# Reshaping a minibinder against RuvA

The target is RuvA from Pseudomonadota, the subunit of the branch migration complex that recognizes Holliday junctions. The site in question is a mostly helical surface with a few adjoining loops.

Target sequence: MIGKLKGKVDAIGESHLVIDVNGVGYEVQASTKTLRNLKVGDDVALTIDTHVREDAIRLFGFQSEFERSWFRTLQTIQGVGAKVALSVLGVMAPQDLANAVAFGNWAAVEEAPGVGKKLAQRIVLELKDKAPALSLGGHNIPAGGAGMAAPGPSMPPSSLAFAEALSALTNLGYNPAQANAAVAVASQELGDAADTAALIKRSLKELAR

The binder has 70 residues in three helices, and at the outset it cannot be placed on RuvA with confidence.

Starting sequence: SDEAEKIIVALMYLQLLLLAKQGGDFSDEFFEEMKEEARNYARRSKNPEIIREFKEFVEILDHIQARLNQ

Predicted starting complex, target first:
């Protein structure tokens, strides 16, 4: 809904700011890292993520689309809501977070207020476990089945992965015939053990030729 | 280090795929920022295969961005 706000900083609190946009003050929740860089009276432009509930509209502000993408990615982890995600981004730039996950450095994530050892380890572990499925195609298929913990016994994994890959490619704007042809090539090259993420990665390479 | 760089490539693919599954609006700013990050990692890497992976990711983003802007 609201994707960007440009205005002047009217007030700065502990976890939010007010942006004056032509006389309208928008309350925007932001990380401490974002708030530290601002002073009352500054010109500001923030990328916004809008959360709408029946009784509230909440605005979350970011310095970039990349940072907003990380905010959304963090919230895919059990126990990580908007407040925790902002807390993490308050101590870590997106590149620092990516490196912490890559090196298994959960202690850096634990520095975020409201993030204890167990949650910090979960953040790093779940993102690190999701990543190997995407990095190497069929050669380093993850041994863990956490994302498959409750699969239906009648659904073959290769059929489900093919369907999910096709759906993702059509959401990226490829027509169904293009997407189907690309996933078919990817499935043939990677074999029946390929998961959804591996199929999509290889399909995108095929489509980008 | 090579394993860490492979994980970083995969995290960038994860971010793209999560946005696609959510049906969110892709902006030119998202594509430009993701490409710049991938180029930065490619410049820092010492492994030619890892450099190629980041450059391939940039090419994929270029292709998707061009198709969405038709």
């Amino acid at each position: 809904m609201i994707g960007k706000l440009k205005g002047k900083v009217d007030a700065i609190g502990e976890s939010h700011l007010v942006i004056d946009v032509n006389g309208v003050g928008y309350e925007v929740q932001a990380s401490t890292k974002t708030l530290r860089n601002l002073k009352v009276g500054d010109d500001v432009a923030l990328t916004i993520d809008t959360h709408v509930r029946e009784d509230a509209i909440r605005l979350f502000g970011f310095q970039s689309e990349f940072e907003r993408s990380w905010f959304r990615t963090l919230q895919t982890i059990q126990g990580v809501g908007a407040k925790v995600a902002l807390s993490v981004l308050g101590v870590m730039a997106p590149q620092d977070l990516a490196n912490a996950v890559a090196f298994g450095n959960w202690a850096a994530v634990e520095e975020a207020p409201g993030v204890g050892k167990k949650l910090a380890q979960r953040i790093v572990l779940e993102l690190k476990d999701k990543a190997p499925a995407l990095s190497l195609g069929g050669h380093n298929i993850p041994a863990g089945g956490a994302g498959m913990a409750a699969p239906g016994p009648s659904m073959p994994p290769s059929s489900l992965a093919f369907a999910e890959a096709l759906s993702a490619l059509t959401n990226l704007g490829y027509n169904p015939a293009q997407a189907n042809a690309a996933v078919a090539v990817a499935s043939q090259e990677l074999g029946d053990a390929a998961d959804t993420a591996a199929l999509i990665k290889r399909s995108l390479k095929e489509l980008a030729r | 280090s090579d394993e860490a760089e492979k994980i970083i490539v995969a995290l960038m693919y994860l971010q793209l795929l999560l946005l696609a599954k959510q049906g969110g609006d892709f902006s030119d700013e998202f594509f430009e920022e993701m490409k710049e990050e991938a180029r930065n990692y490619a410049r820092r890497s010492k492994n030619p295969e890892i450099i190629r992976e980041f450059k391939e990711f940039v090419e994929i983003l270029d292709h998707i961005q061009a198709r969405l802007n038709q």

All structures and binding changes here are computed predictions, not experimental observations. Each mutant is made from, and compared with, the baseline, meaning the best design so far.

## Mutant 1

With I to T at position 7 and S to T at position 27, predicted recognition of RuvA is about equal to the baseline's. Helix 1 gains a hydroxyl and a loop gains a methyl, but no reliable pose emerges, and neither mutation is kept.

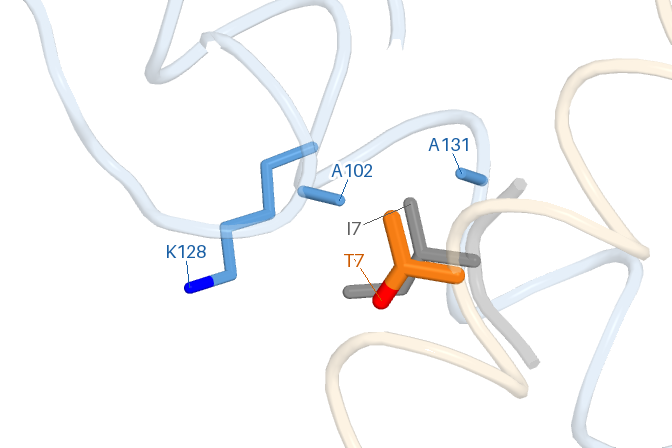
I to T at position 7 near target A102, K128 and A131, with the old side chain gray, the new one orange and target residues blue. Only one of the repeated predictions is pictured each time, with dashes for its possible hydrogen bonds; the discussion ignores those that don't recur across predictions.

## Mutant 2

For I to S at position 8, H to L at position 63 and R to I at position 67, predicted affinity declines. Helix 1 loses a hydrophobic side chain while helix 3 gains two. Without a trustworthy pose, contacts cannot explain the loss.

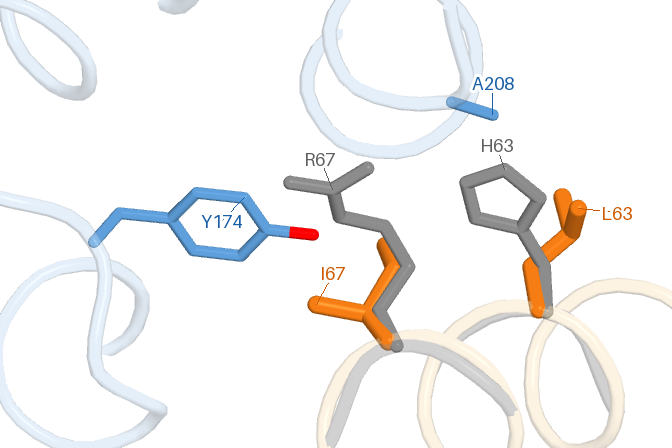
H to L at position 63 and R to I at position 67 near target Y174 and A208, with the old binder laid onto the new pose.

## Mutant 3

I to V at position 64 leaves the design about as good a predicted binder as before. Helix 3 is one methyl lighter, the placement stays uncertain, and the baseline stands.

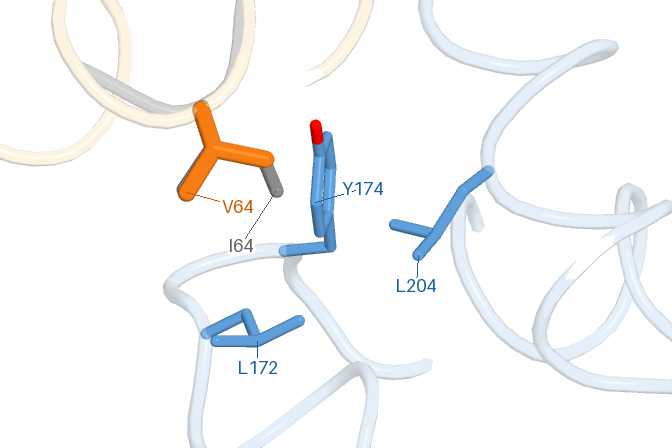
I to V at position 64 near target L172, Y174 and L204.

## Mutant 4

The binder with A to H at position 20 is a weaker predicted hit than the baseline. A polar ring replaces a small, helix-friendly residue in helix 1. Bulk may be the problem, though there is no dependable pose to check.

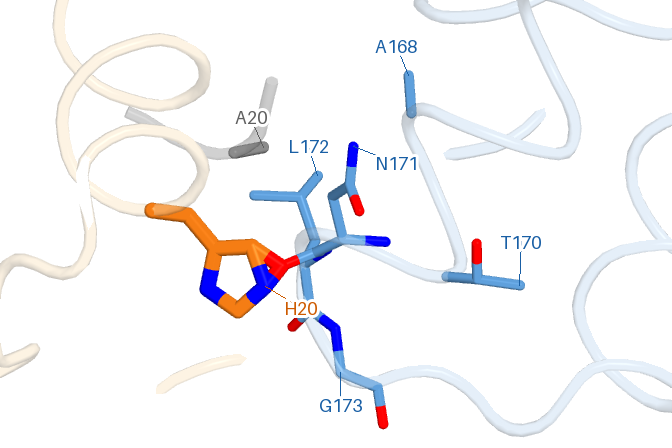
A to H at position 20 near target A168, N171 and L172.

## Mutant 5

When K to R at position 6 is introduced, modelled binding holds steady. This helix 1 swap preserves the positive charge and leaves the docking unresolved, so lysine stays.

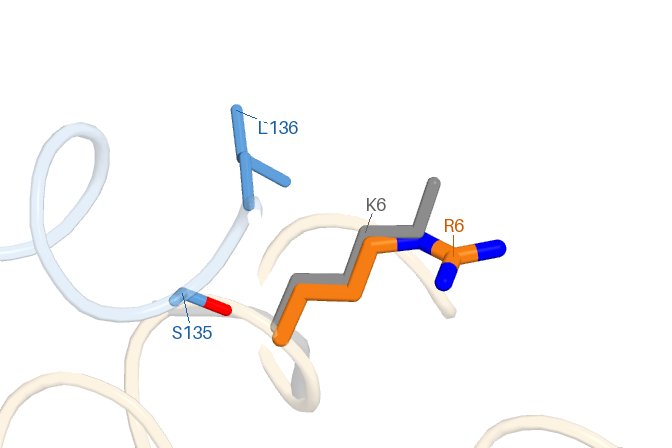
K to R at position 6 near target S135 and L136.

## Mutant 6

With A to S at position 10, E to H at position 53 and I to E at position 60, predicted recognition is poorer. Helix 1 becomes more polar, and helix 3 loses one acid while gaining another at a hydrophobic position. No firm contacts show which mutation matters.

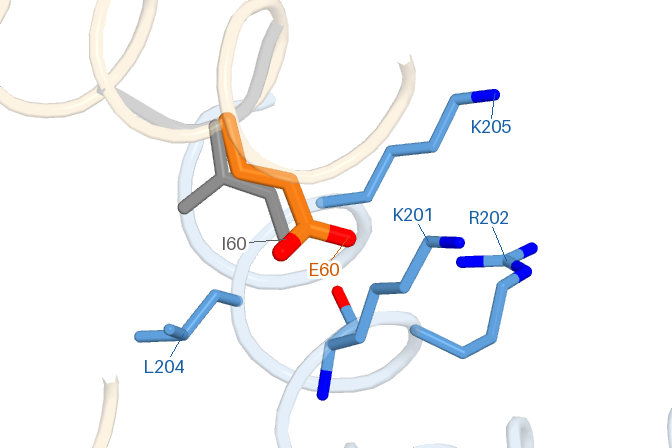
I to E at position 60 near target K201, L204 and K205, with the old binder laid onto the new pose.

## Mutant 7

For K to Y at position 6, computed affinity holds steady. Even trading the charge for an aromatic ring makes little difference to this still unplaced binder, and the baseline is unchanged.

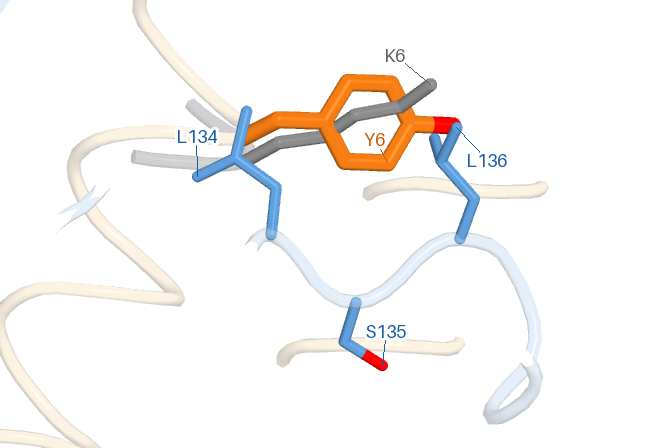
K to Y at position 6 near target L134, S135 and L136.

## Mutant 8

S to T at position 27 with A to E at position 66 leaves an equally good predicted binder. The branched loop residue and the extra acid on helix 3 do not settle the pose, and both are dropped.

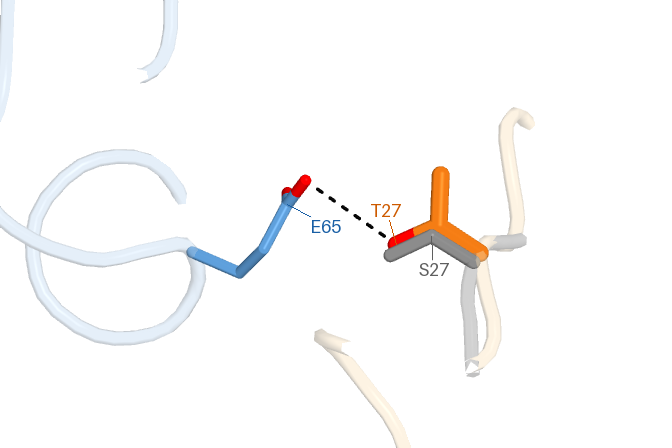
S to T at position 27 near target E65.

## Mutant 9

The binder with H to D at position 63 is predicted to be a comparable hit. A short acid replaces a ring on helix 3, with the interface still undefined. Histidine stays.

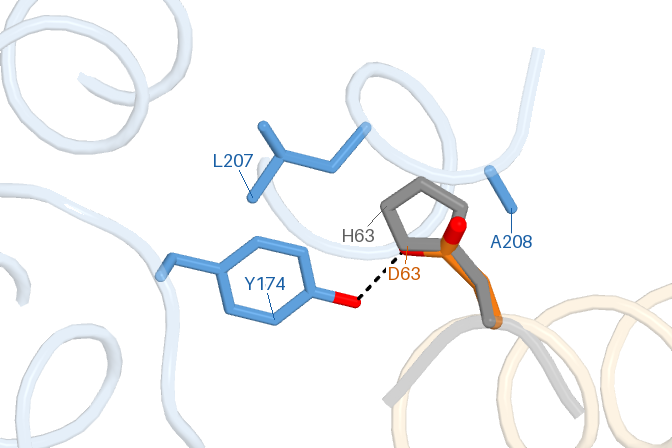
H to D at position 63 near target Y174, L207 and A208.

## Mutant 10

When A to Q at position 20, E to A at position 53 and I to Y at position 64 are introduced, predicted binding declines. Helices 1 and 3 each gain bulk, and an acid is lost. The pose remains too uncertain to assign blame.

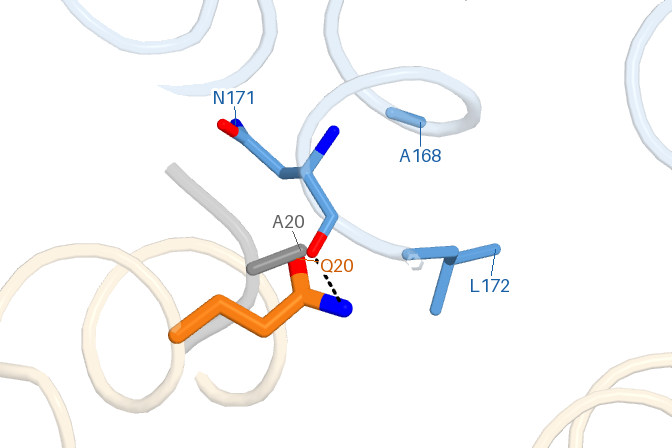
A to Q at position 20 near target A168, N171 and L172.

## Mutant 11

With A to R at position 20 and E to R at position 33, a charge reversal in helix 2, modelled recognition is poorer. Again there are no reliable contacts. All three mutants that enlarge position 20 have lost ground, suggesting it suits a small residue, although only histidine was tested alone.

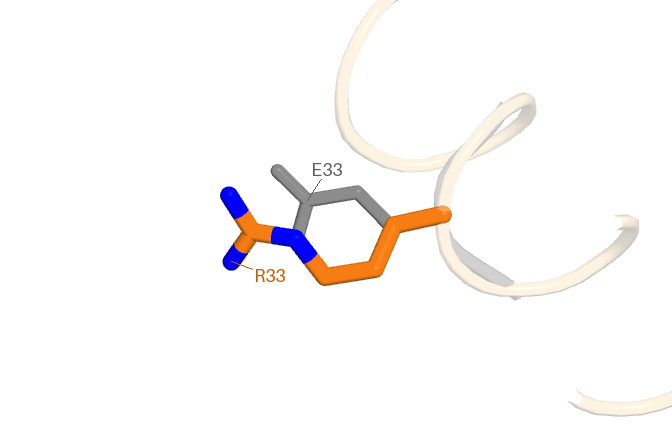
E to R at position 33, with the old binder laid onto the new pose and no target residue close enough to draw.

## Mutant 12

For L to G at position 11 and L to F at position 17, predicted affinity holds steady. Helix 1 loses one side chain and enlarges another without finding a definite seat. The starting design remains the baseline.

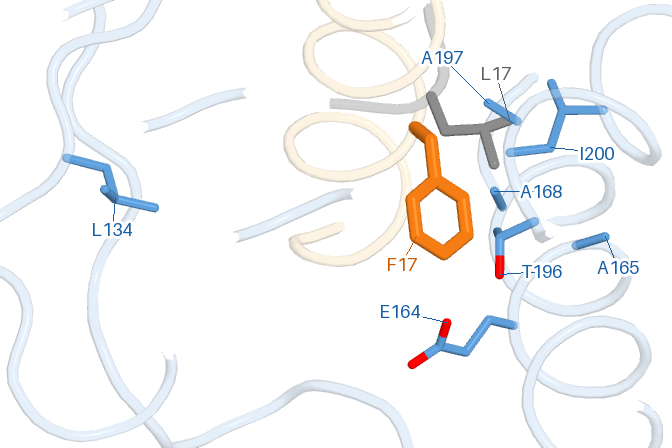
L to F at position 17 near target A168, T196, A197 and I200.

## Mutant 13

A to G at position 10 makes the design a stronger predicted binder, and it becomes the baseline. There is now a confident pose, in which this helix 1 glycine just grazes target A131 and P132. Glycine usually costs helix stability, so the likely compensation is steric: losing the methyl may let the helix lie closer to that target loop.

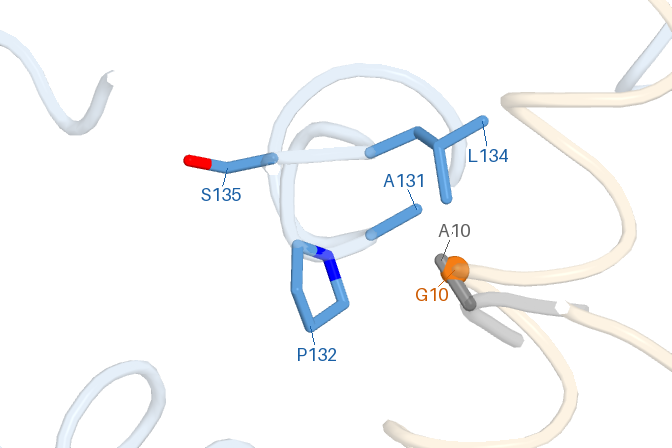
A to G at position 10 near target A131, P132, L134 and S135.

## Mutant 14

The binder with Q to H at position 15 and I to V at position 64 is a stronger predicted hit, and both mutations carry forward. In helix 1, Q15 hydrogen-bonds to target S69 and W70 and rests against W70. Histidine keeps these contacts, adds a hydrogen bond to target T73, and extends the packing to target F66 and S69. A polar ring seems well matched to this mix of hydroxyls and aromatics.

In helix 3, V64 retains target L172 and Y174 but no longer reaches L204. Elsewhere, binder E29 and E33 pick up target E65, while binder S27 loses its backbone hydrogen bond to that residue and binder F30 leaves target F66. Histidine is the tempting explanation, but valine was tested alone only before the pose settled, so the credit stays with the pair.

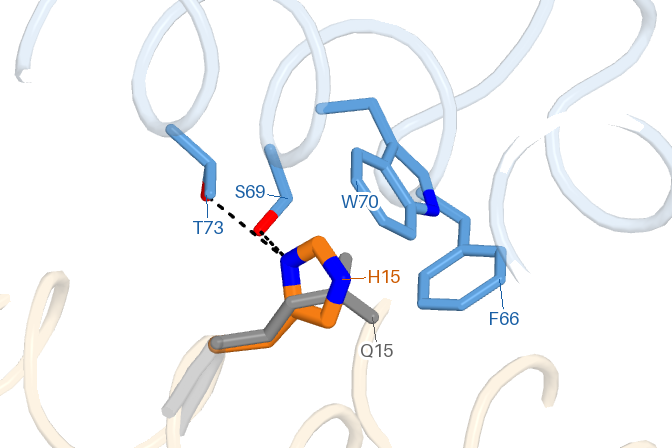
Q to H at position 15 near target F66, S69, W70 and T73.

## Mutant 15

When E to K at position 3 and H to M at position 15 are introduced, predicted binding declines, and the baseline stands. The pose becomes uncertain again. Binder E3 has no steady target contact to lose, whereas methionine cannot reproduce the histidine's hydrogen bonds to target S69, W70 and T73. That is a plausible cause, though the charge reversal may contribute.

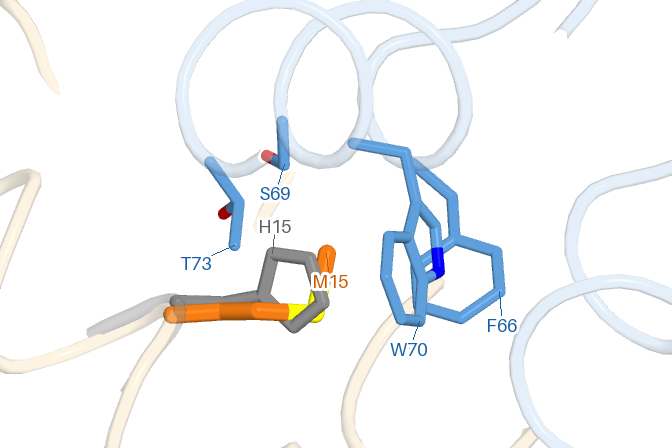
H to M at position 15 near target F66, S69, W70 and T73.

## Mutant 16

With L to F at position 17, G to F at position 24 and D to E at position 25, predicted recognition is greatly improved, giving a new baseline. In helix 1, L17 lies against target A197 and I200, while the larger F17 covers A168, T196 and I200. In the binder's loop, G24 has no steady partner, but F24 meets target R68, S69 and R72, and arginines offer good surfaces for an aromatic ring. Binder E25 only brushes target R68, as the aspartate does, and now also M1.

Nearby, binder L14 gains target L127, binder L16 gains target L172, and binder K21 forms a salt bridge with target E164. The broader interface probably explains the gain, but no single mutation can claim it.

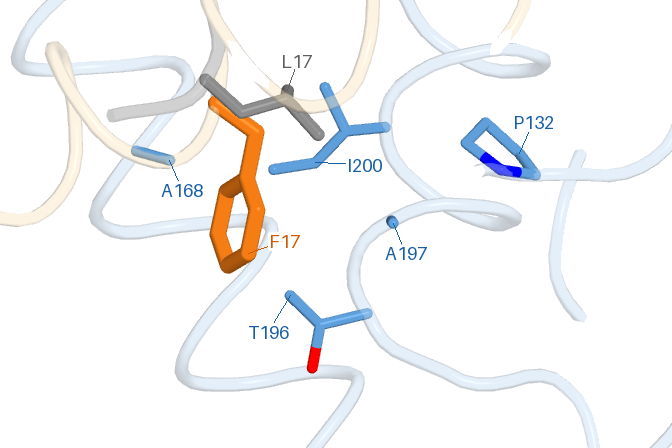
L to F at position 17 near target A168, T196, A197 and I200.

## Mutant 17

For I to Q at position 7, predicted affinity declines sharply, so isoleucine stays. Both side chains sit against target A102 and K128, so the contacts alone do not explain the drop. Possibly an amide is costly to bury between an alanine and a lysine's aliphatic stem. Threonine showed no such penalty in mutant 1, but that design had no settled interface to disrupt.

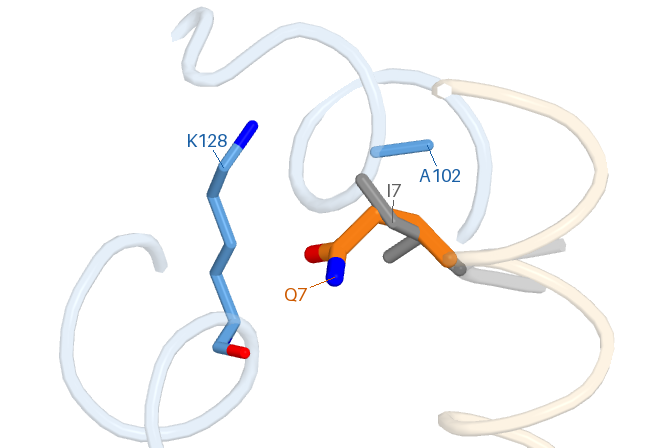
I to Q at position 7 near target A102 and K128.

## Mutant 18

F to N at position 17, Q to N at position 22 and E to R at position 33 leave a far weaker predicted binder, and none is kept. The binder can no longer be placed reliably. Asparagine lacks the ring that covers target A168, T196 and I200, and arginine replaces an acid that hydrogen-bonds to the backbone of target E65 and F66. Binder Q22 only skims target R72, T73 and T76, so it may matter less, but the effects cannot be separated.

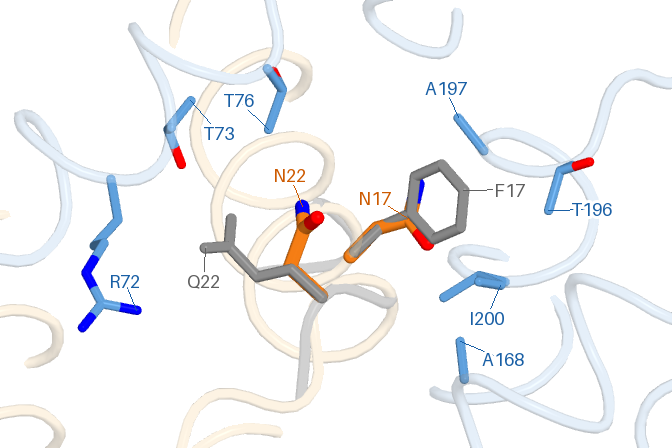
F to N at position 17 and Q to N at position 22 near target R72, T73, A168 and I200, with the mutant laid onto the earlier pose.

## What RuvA wants from a binder

The best design is mutant 16, predicted to bind far better than the start. It carries G10, H15, F17, F24, E25 and V64.

Final sequence: SDEAEKIIVGLMYLHLFLLAKQGFEFSDEFFEEMKEEARNYARRSKNPEIIREFKEFVEILDHVQARLNQ

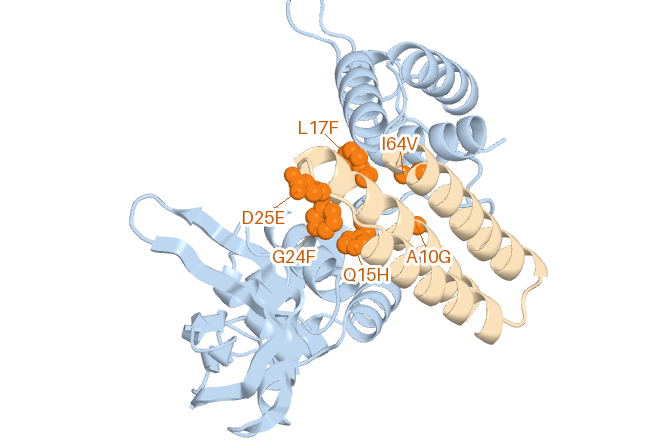
The final complex, with the target pale blue, the binder pale orange and side chains that differ from the start as orange spheres.

The predictions favor a largely hydrophobic face on helix 1, with I7 against target A102 and K128, L11 and L14 against target L127 and A131, and F17 against target A168, T196 and I200. They also favor glycine at position 10, beside target P132. The favored combinations place a hydrogen-bonding ring at position 15, facing target S69, W70 and T73, and an aromatic at position 24, against target R68 and R72.

Helix 3 adds nonpolar packing, with I60 on target L204 and V64 on target L172 and Y174. Polar contacts complete the modelled interface: binder K21 pairs with target E164, binder E53 and E56 with target K205, and binder E33 with the target backbone at E65 and F66.

The predictions argue against glutamine at position 7 and bulk at position 20, whose alanine ends up against target A168 and L172. Less certainly, because those mutations came in groups, they also argue against giving up binder H15, F17 or E33.